# Fitting a nanobody to a helical patch on an anti-sigma factor antagonist

How does a protein grip a surface that is mostly greasy but carries a few polar groups and a positive charge? Nonpolar side chains reward a close fit, while polar groups need partners to replace the water they lose. That is the problem posed by a largely helical site on our target, an anti-sigma factor antagonist from an unclassified Streptomyces. Every structure and outcome here is computed, and nothing has been measured.

Target sequence: MTSRPSAPKRLTTASRLIGQVTVLALTGAIDHDSVGHFAQGLAAIQGPAPKRIVVDFTQVTFMDSTGINVLVSTYRALQGSDGWIRVAGAAEGVLRVIQIVGVDTVIPCYSALEQALEA

Starting nanobody: QVQLQESGGGLVQAGGSLRLSCAASGHTSSTLTYGWFRQAPGKEREFVGAINDVVSRTSYADSVKDRFTISRDNAKNTVYLEMNNLKPEDTAVYYCAALVGFILFAPSPSQYSYWGQGTQVTVSS

Predicted starting complex, target first:
């Protein structure tokens, strides 16, 4: 039985554990059509509480307000624990979106993955 | 489903101050952005300012910048509009509104899903 490759997705996610921190790497654009994949990637994170998440934005090409909503919703879900969410590697255009709404005042943003992991 | 109720309107002399309150009730799992709008007789509803219920960054229309301040009280689920140095042109019905999520750029009334009934502010000389 042969399978054909799926059509390319606008956004893909991959997670890995580094120490006690889950890194969710995103590739592509985050908009109303694709934001479900971002949310699913976060929801699928397993592991012991408290959850510690770095979202790796280095391969994110675009994000609108729907991506902001997912980040903030995840932040709210973690506030009852010692867990946290951080952003790494957002390009200038994407970082500007985060900064315009002030989300960086509650979700720390780092220029590199290593900085987000070591902070 | 969110319900909004404004209070604190009234008659005030020019140069005076007034604080409006917007009490929010109802249930949503999503973040809300609260906006203040106003509508003078014969004019369209115009943006005054906004604040998000998680992120405290505020924004203001140019006409009210430096005179009006938006704040929130999480314990009371209430958003405030403090209006200082009021002018006769500030006379309007003031509305509290809410939307799910964030507005990145120019705000408009059509982006807001929930609205209060409004409170009258009248500024006299």
């Amino acid at each position: 039985m042969t399978s054909r490759p799926s059509a390319p997705k606008r956004l893909t996610t991959a997670s890995r554990l580094i120490g006690q921190v889950t890194v969710l790497a995103l590739t592509g654009a985050i908009d109303h059509d694709s934001v479900g994949h971002f949310a699913q990637g976060l929801a699928a994170i397993q592991g012991p509480a408290p959850k510690r998440i770095v979202v790796d934005f280095t391969q994110v090409t675009f994000m609108d307000s729907t991506g902001i909503n997912v980040l903030v919703s995840t932040y709210r879900a973690l506030q009852g624990s010692d867990g946290w969410i951080r952003v790494a590697g957002a390009a200038e255009g994407v970082l500007r979106v985060i900064q315009i709404v002030g989300v960086d005042t509650v979700i720390p943003c780092y220029s590199a993955l290593e900085q987000a992991l070591e902070a | 489903q969110v319900q909004l109720q404004e209070s604190g309107g009234g008659l005030v002399q020019a140069g005076g101050s007034l604080r409006l309150s917007c009490a929010a009730s109802g249930h949503t799992s999503s973040t809300l952005t609260y906006g203040w709008f106003r509508q003078a007789p014969g004019k369209e509803r115009e943006f005054v300012g906004a604040i998000n219920d998680v992120v405290s960054r505020t924004s203001y229309a140019d006409s009210v910048k430096d005179r009006f301040t938006i704040s929130r009280d999480n314990a009371k689920n209430t958003v405030y509009l403090e209006m200082n140095n009021l002018k006769p042109e500030d006379t309007a019905v003031y509305y509290c509104a809410a939307l799910v999520g964030f507005i990145l750029f120019a705000p408009s009334p059509s982006q807001y899903s929930y609205w209060g009934q409004g409170t009258q502010v009248t500024v006299s000389s």

Numbering runs sequentially along each chain, with no antibody scheme. The target offers nonpolar I68, V72, I100, V101, V103 and V106, a loop at G102, polar N69, Y75 and T105, and charged R76. The nanobody approaches with its three binding loops, CDR1, CDR2 and CDR3. Each round makes one or more swaps in the parent, the best design so far.

## Round 1: Position 101

What happens when the binder's CDR3 takes G to I at position 101?

Result: The swap is predicted to be beneficial, and this design becomes the parent. Like the glycine, the isoleucine only grazes target N69, so the differences lie elsewhere. Binder L32 now packs against target V72 and R76, and a backbone hydrogen bond to R76 passes from binder S30 to T31. Binder T31 loses its packing on target V72, and binder R57 its hydrogen bond to the backbone of target Q99. Replacing a flexible glycine may reshape CDR3 and shift how the nanobody sits.

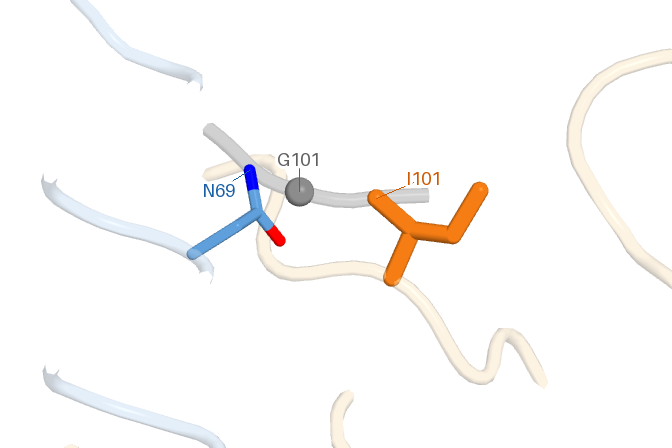
G to I at position 101 beside target N69, with the old residue gray, the new one orange and the target blue. These views use one predicted model apiece and draw its polar contacts as dashes; a bond that most other predictions lack is treated as absent in the text.

## Round 2: Position 28

Does T to V at position 28, in the binder's CDR1, make a difference?

Result: The swap is predicted to be neutral, so the parent stays. Valine keeps threonine's shape but trades its hydroxyl for a methyl. Both barely reach target R76, so this peripheral position probably has little to gain or lose from the exchange.

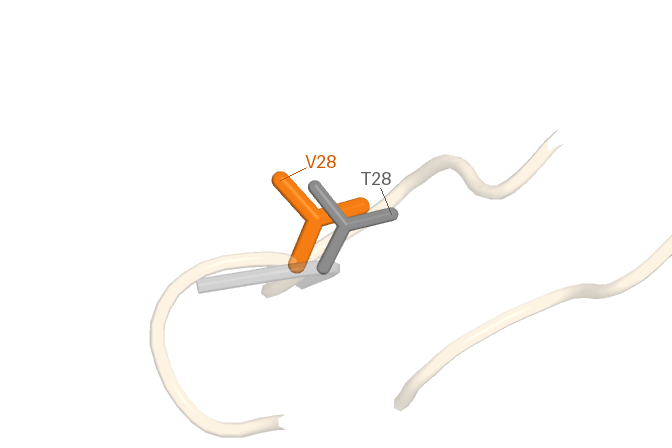
T to V at position 28, with no target residue near enough to draw.

## Round 3: Position 102

How does the binder fare with F to V at position 102, in CDR3?

Result: It ranks far lower, and the swap is dropped. The parent's F102 lies against target I68, V72, V101 and V103, and its backbone hydrogen-bonds to target N69. The variant has no reliable pose, so we cannot inspect its contacts. Valine is probably too small to span a patch that one ring covers.

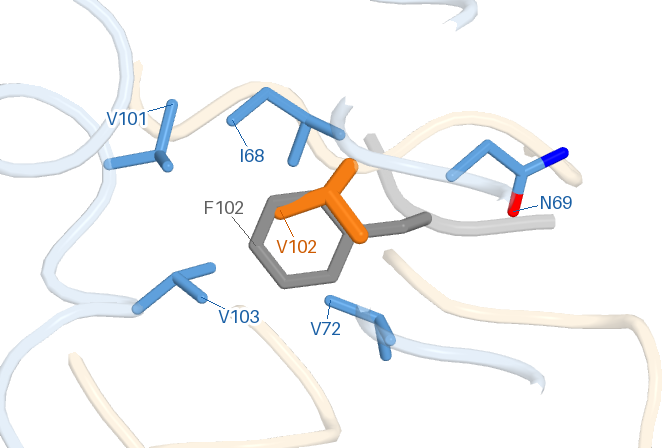
F to V at position 102, among target I68, N69, V72, V101 and V103.

## Round 4: Position 53

What follows from D to S at position 53, in the binder's CDR2?

Result: Binding is predicted to be much weaker, and the parent is kept. Binder D53 forms a salt bridge with target R76, whereas the serine variant cannot be placed with confidence. Serine is polar but shorter and uncharged, which suggests that the arginine needs a negative partner here.

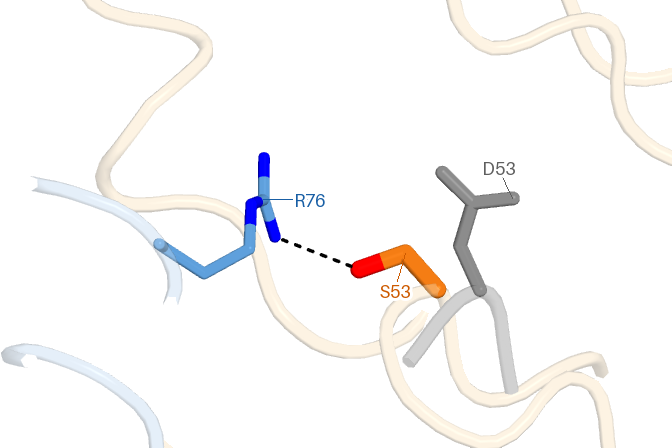
D to S at position 53, with target R76.

## Round 5: Position 32

Next comes L to K at position 32, in the binder's CDR1. What would you expect?

Result: The swap is predicted to be strongly deleterious and is set aside. Binder L32 packs against target V72 and R76; with lysine, no dependable complex emerges. A positive charge is likely unwelcome between a nonpolar valine and an arginine that is already positive.

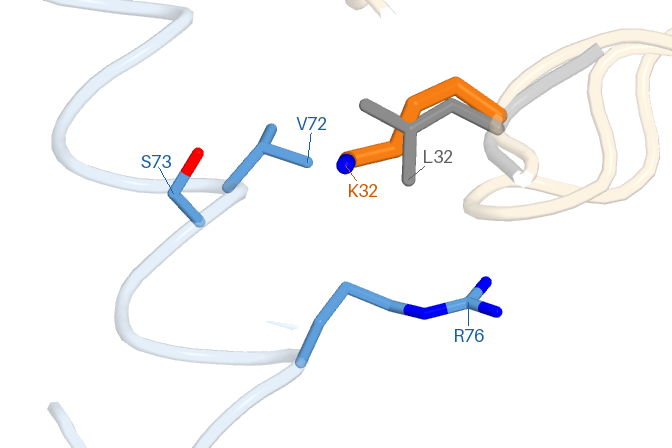
L to K at position 32, near target V72, S73 and R76.

## Round 6: Positions 31, 55 and 101

What if all three binder loops change, with T to I at position 31, V to I at position 55 and I to L at position 101?

Result: The design ranks higher, and all three swaps pass into the new parent. Binder I31 keeps the hydrogen bond to target R76, which uses the backbone and so needs no hydroxyl. Binder V55 packed on target G102 and V103, while I55 only brushes those two, V101 and T105. Binder L101 still grazes target N69.

Elsewhere, binder S29 loses its backbone hydrogen bond to target R76, and the binder's framework R72 comes close to that like charge. These contacts do not explain the gain, and no single swap can be credited.

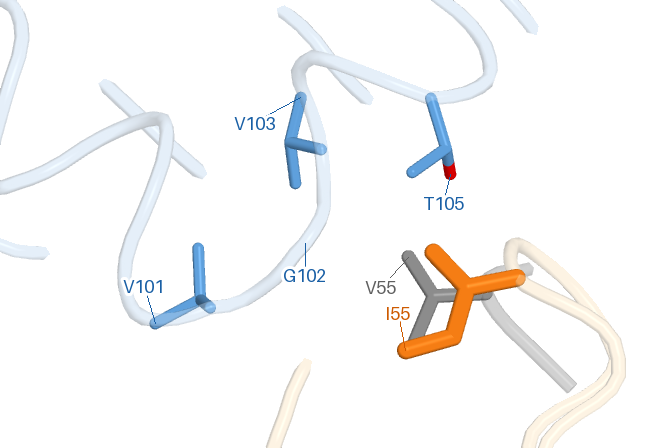
V to I at position 55, beside target V101, G102, V103 and T105.

## Round 7: Position 102

Back in the binder's CDR3, what does F to R at position 102 do?

Result: It is predicted to impair binding severely, so the parent stands. The ring's contacts with target I68, V72, V101 and V103 give way to an uncertain pose. Arginine has length and a flat end, but burying its charge among these hydrocarbons would probably be costly.

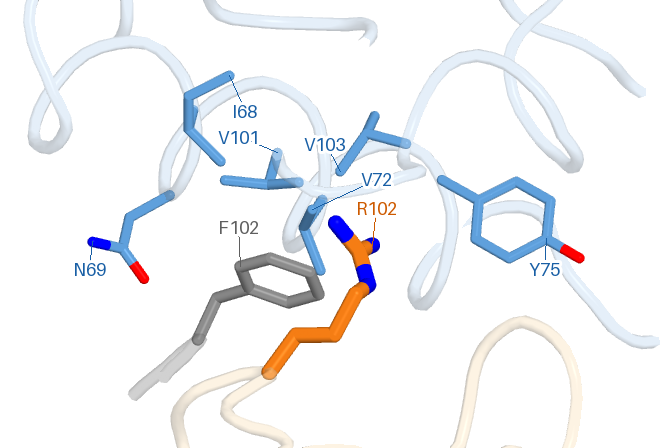
F to R at position 102, laid onto the parent's pose among target I68, N69, V72, Y75, V101 and V103.

## Round 8: Position 102

And how does F to I at position 102 compare with the parent?

Result: This variant ranks far lower and is discarded. It yields no trustworthy pose, although isoleucine is nonpolar like the target patch that binder F102 covers. Greasiness alone seems insufficient, since a branched chain lacks the reach and broad face of a ring.

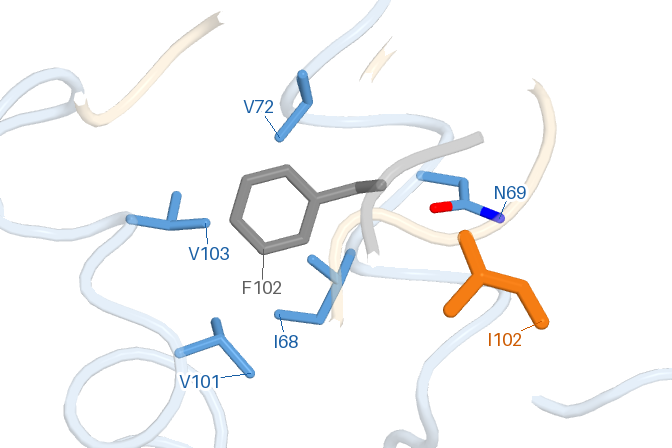
F to I at position 102, with target I68, N69, V72, V101 and V103.

## Round 9: Position 102

What is your guess for F to Y at position 102 of the binder?

Result: The design is predicted to bind more tightly and becomes the parent. Tyrosine keeps the packing on target I68, V72, V101 and V103 and the backbone hydrogen bond to target N69. It adds a hydrogen bond to the backbone of target V101, presumably through its hydroxyl, and binder I55 now packs against target V106. The likely advantage is a polar group that finds a partner while the ring stays in place.

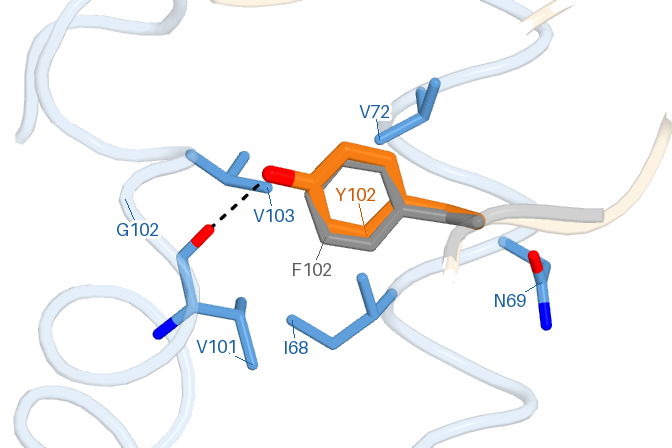
F to Y at position 102, among target I68, N69, V72, V101, G102 and V103.

## Round 10: Positions 55, 101 and 102

How does the binder respond to I to Y at position 55, L to G at position 101 and Y to D at position 102?

Result: Together they are predicted to be strongly deleterious, and none is kept. No pose is convincing. The swaps add bulk where binder I55 meets target V106, restore a flexible glycine near target N69, and put an acid in place of the ring. Any of these could contribute.

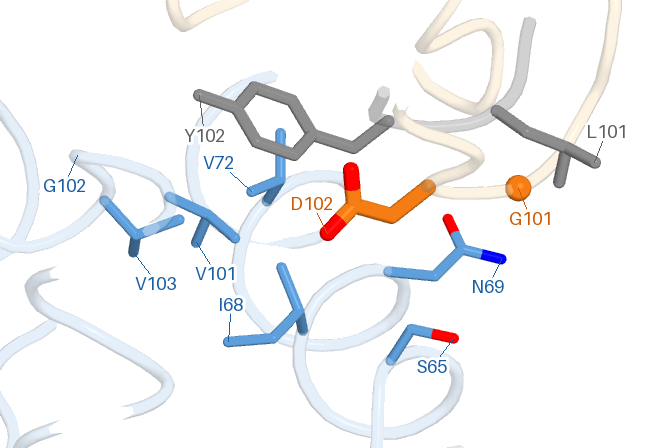
Y to D at position 102 and L to G at position 101, with target residues including I68, N69, V72 and V101.

## Round 11: Positions 32, 53 and 102

Consider L to I at position 32, D to S at position 53 and Y to V at position 102. Where does this binder rank?

Result: It ranks far below the parent, which stays. The complex is too uncertain to read. The design gives up both the salt bridge to target R76 and the aromatic ring, losses that were each damaging in rounds 4 and 3. We therefore learn little about whether isoleucine could replace binder L32 against target V72 and R76.

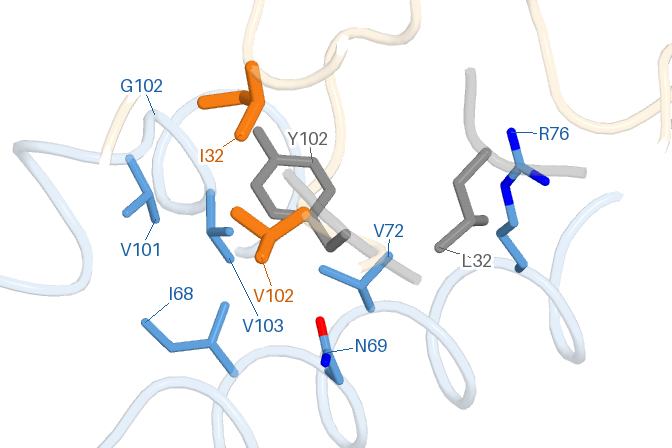
Y to V at position 102 and L to I at position 32, with target residues including I68, V72, R76 and V101.

## Round 12: Position 102

What does Y to D at position 102 do to the binder on its own?

Result: Much weaker binding is predicted, so tyrosine stays. The variant has no credible pose. Aspartate cannot cover the target's nonpolar patch, and when charged it cannot donate a hydrogen bond to the backbone of target V101. This swap alone could account for round 10.

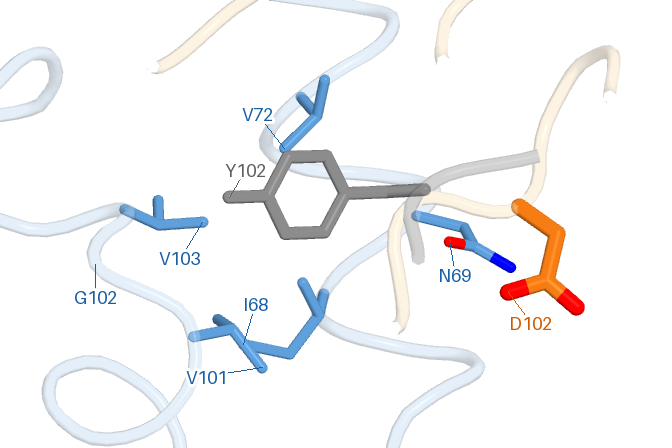
Y to D at position 102, near target I68, N69, V72, V101, G102 and V103.

## Round 13: Position 55

In the binder's CDR2, what comes of I to F at position 55?

Result: The swap is predicted to impair binding greatly and is rejected. Binder I55 rests against target V106, but the phenylalanine variant finds no reliable placement. Both valine and isoleucine have been accommodated here, so the space may suit a compact branched chain and be too tight for a ring.

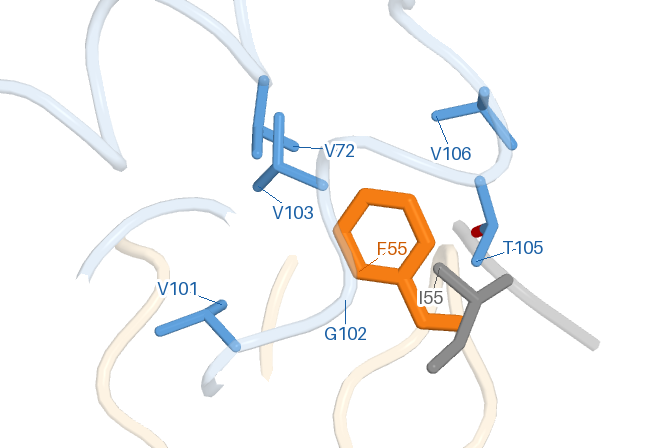
I to F at position 55, with target V72, V101, G102, V103, T105 and V106.

## Round 14: Positions 29, 32 and 53

What happens to the binder with S to G at position 29, L to Q at position 32 and D to Y at position 53?

Result: The trio ranks far lower, leaving the parent unchanged. The pose is again uncertain. Binder S29 only skims target R76, but the other swaps make the residue against target V72 polar and remove the charge paired with R76. Rounds 4 and 5 point toward those two, though their shares cannot be separated.

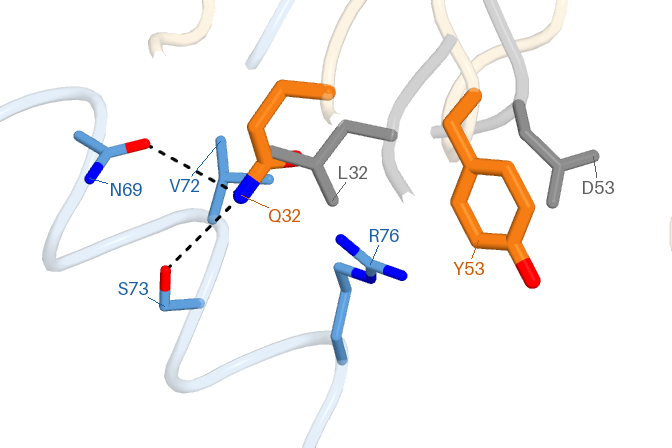
L to Q at position 32 and D to Y at position 53, near target N69, V72, S73 and R76.

## Round 15: Positions 33, 102 and 104

How does the binder do with T to I at position 33, Y to F at position 102 and L to P at position 104?

Result: It is predicted to bind more weakly, and the parent is retained. Binder position 33 has no steady contact either way, and P104 packs on target V101 as L104 did. Binder F102 keeps the ring contacts and the bond to target N69 but lacks the hydrogen bond to target V101. Binder I55 leaves target V106, and binder R72 moves away from target R76. Undoing round 9 plausibly contributes, but the other swaps may too.

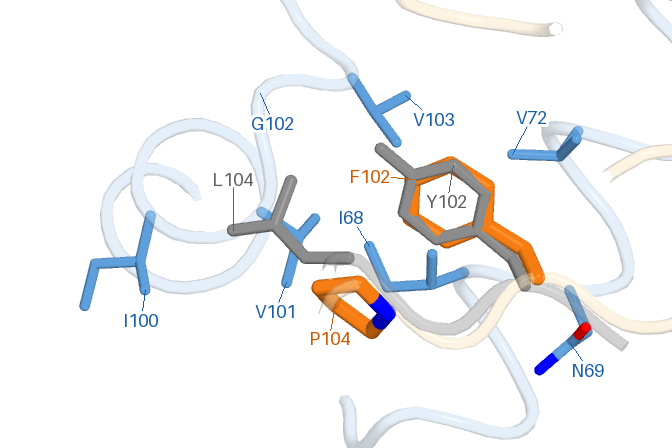
Y to F at position 102 and L to P at position 104, with target residues including I68, N69, V72, I100 and V101.

## Round 16: Position 54

What is the effect of V to W at position 54, in the binder's CDR2?

Result: The swap is predicted to be highly deleterious and is not kept. Binder V54 nestles against target V72 and Y75, while the tryptophan variant cannot be confidently positioned. Its much larger double ring probably crowds the helix.

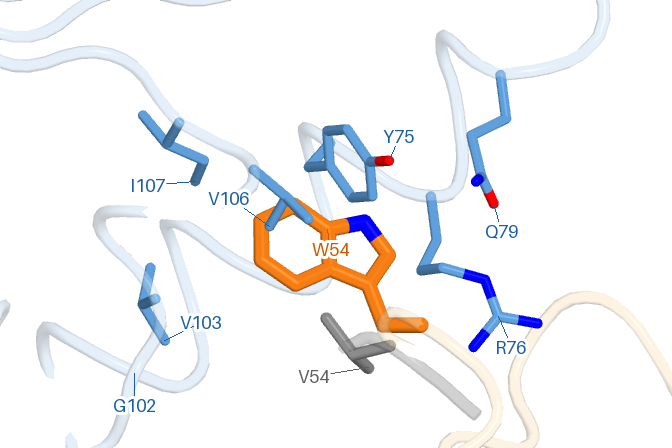
V to W at position 54, laid onto the parent's pose near target residues including Y75, R76, V103 and V106.

## Round 17: Positions 31, 102 and 103

What do you expect from a binder with I to T at position 31, Y to F at position 102 and I to R at position 103?

Result: It ranks far lower, with no dependable pose, and the parent stays. Binder I31 bonds to target R76 through its backbone, and the swap at 102 removes tyrosine's hydroxyl. Yet T31 and F102 both served in earlier parents. Suspicion falls on binder R103, but it is never tested alone, and I103 has no steady target contact to explain the loss.

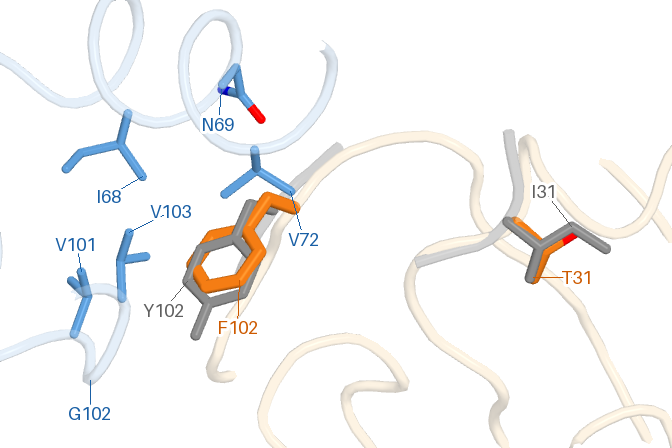
Y to F at position 102 and I to T at position 31, with target residues including I68, N69, V72 and V101.

## The best design

The design from round 9 is the best overall and ranks far above the start, with a confidently predicted interface. It differs from the start by T to I at position 31, V to I at position 55, G to L at position 101 and F to Y at position 102.

Final nanobody: QVQLQESGGGLVQAGGSLRLSCAASGHTSSILTYGWFRQAPGKEREFVGAINDVISRTSYADSVKDRFTISRDNAKNTVYLEMNNLKPEDTAVYYCAALVLYILFAPSPSQYSYWGQGTQVTVSS

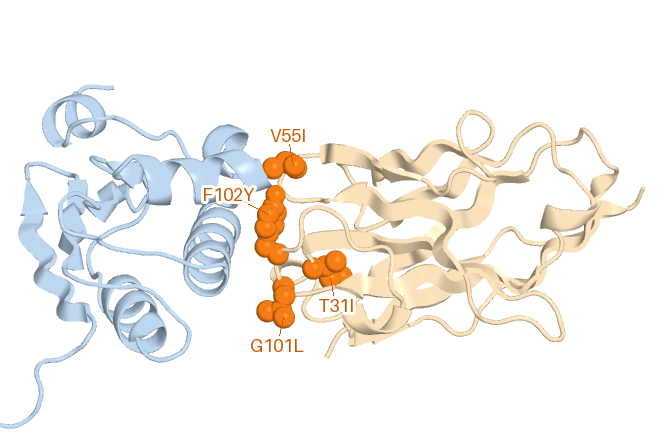
The final complex, with the target pale blue, the binder pale orange and the changed side chains as orange spheres.

## What does this target want?

The predictions favor an aromatic ring at binder position 102, covering target I68, V72, V101 and V103. Tyrosine does best, adding a hydrogen bond to the backbone of target V101. Around target R76, they favor the negative charge of binder D53 and the nonpolar L32, with a backbone hydrogen bond from position 31.

Compact nonpolar side chains complete the modelled interface: binder V54 against target V72 and Y75, binder I55 against target V106, and binder L104 against target V101. At binder position 101, the better designs carry isoleucine or leucine in place of glycine, despite little direct contact.

The predictions disfavor small, branched or charged residues at binder position 102, loss of the acid at 53, a positive charge at 32, and bulky rings at 54 or 55.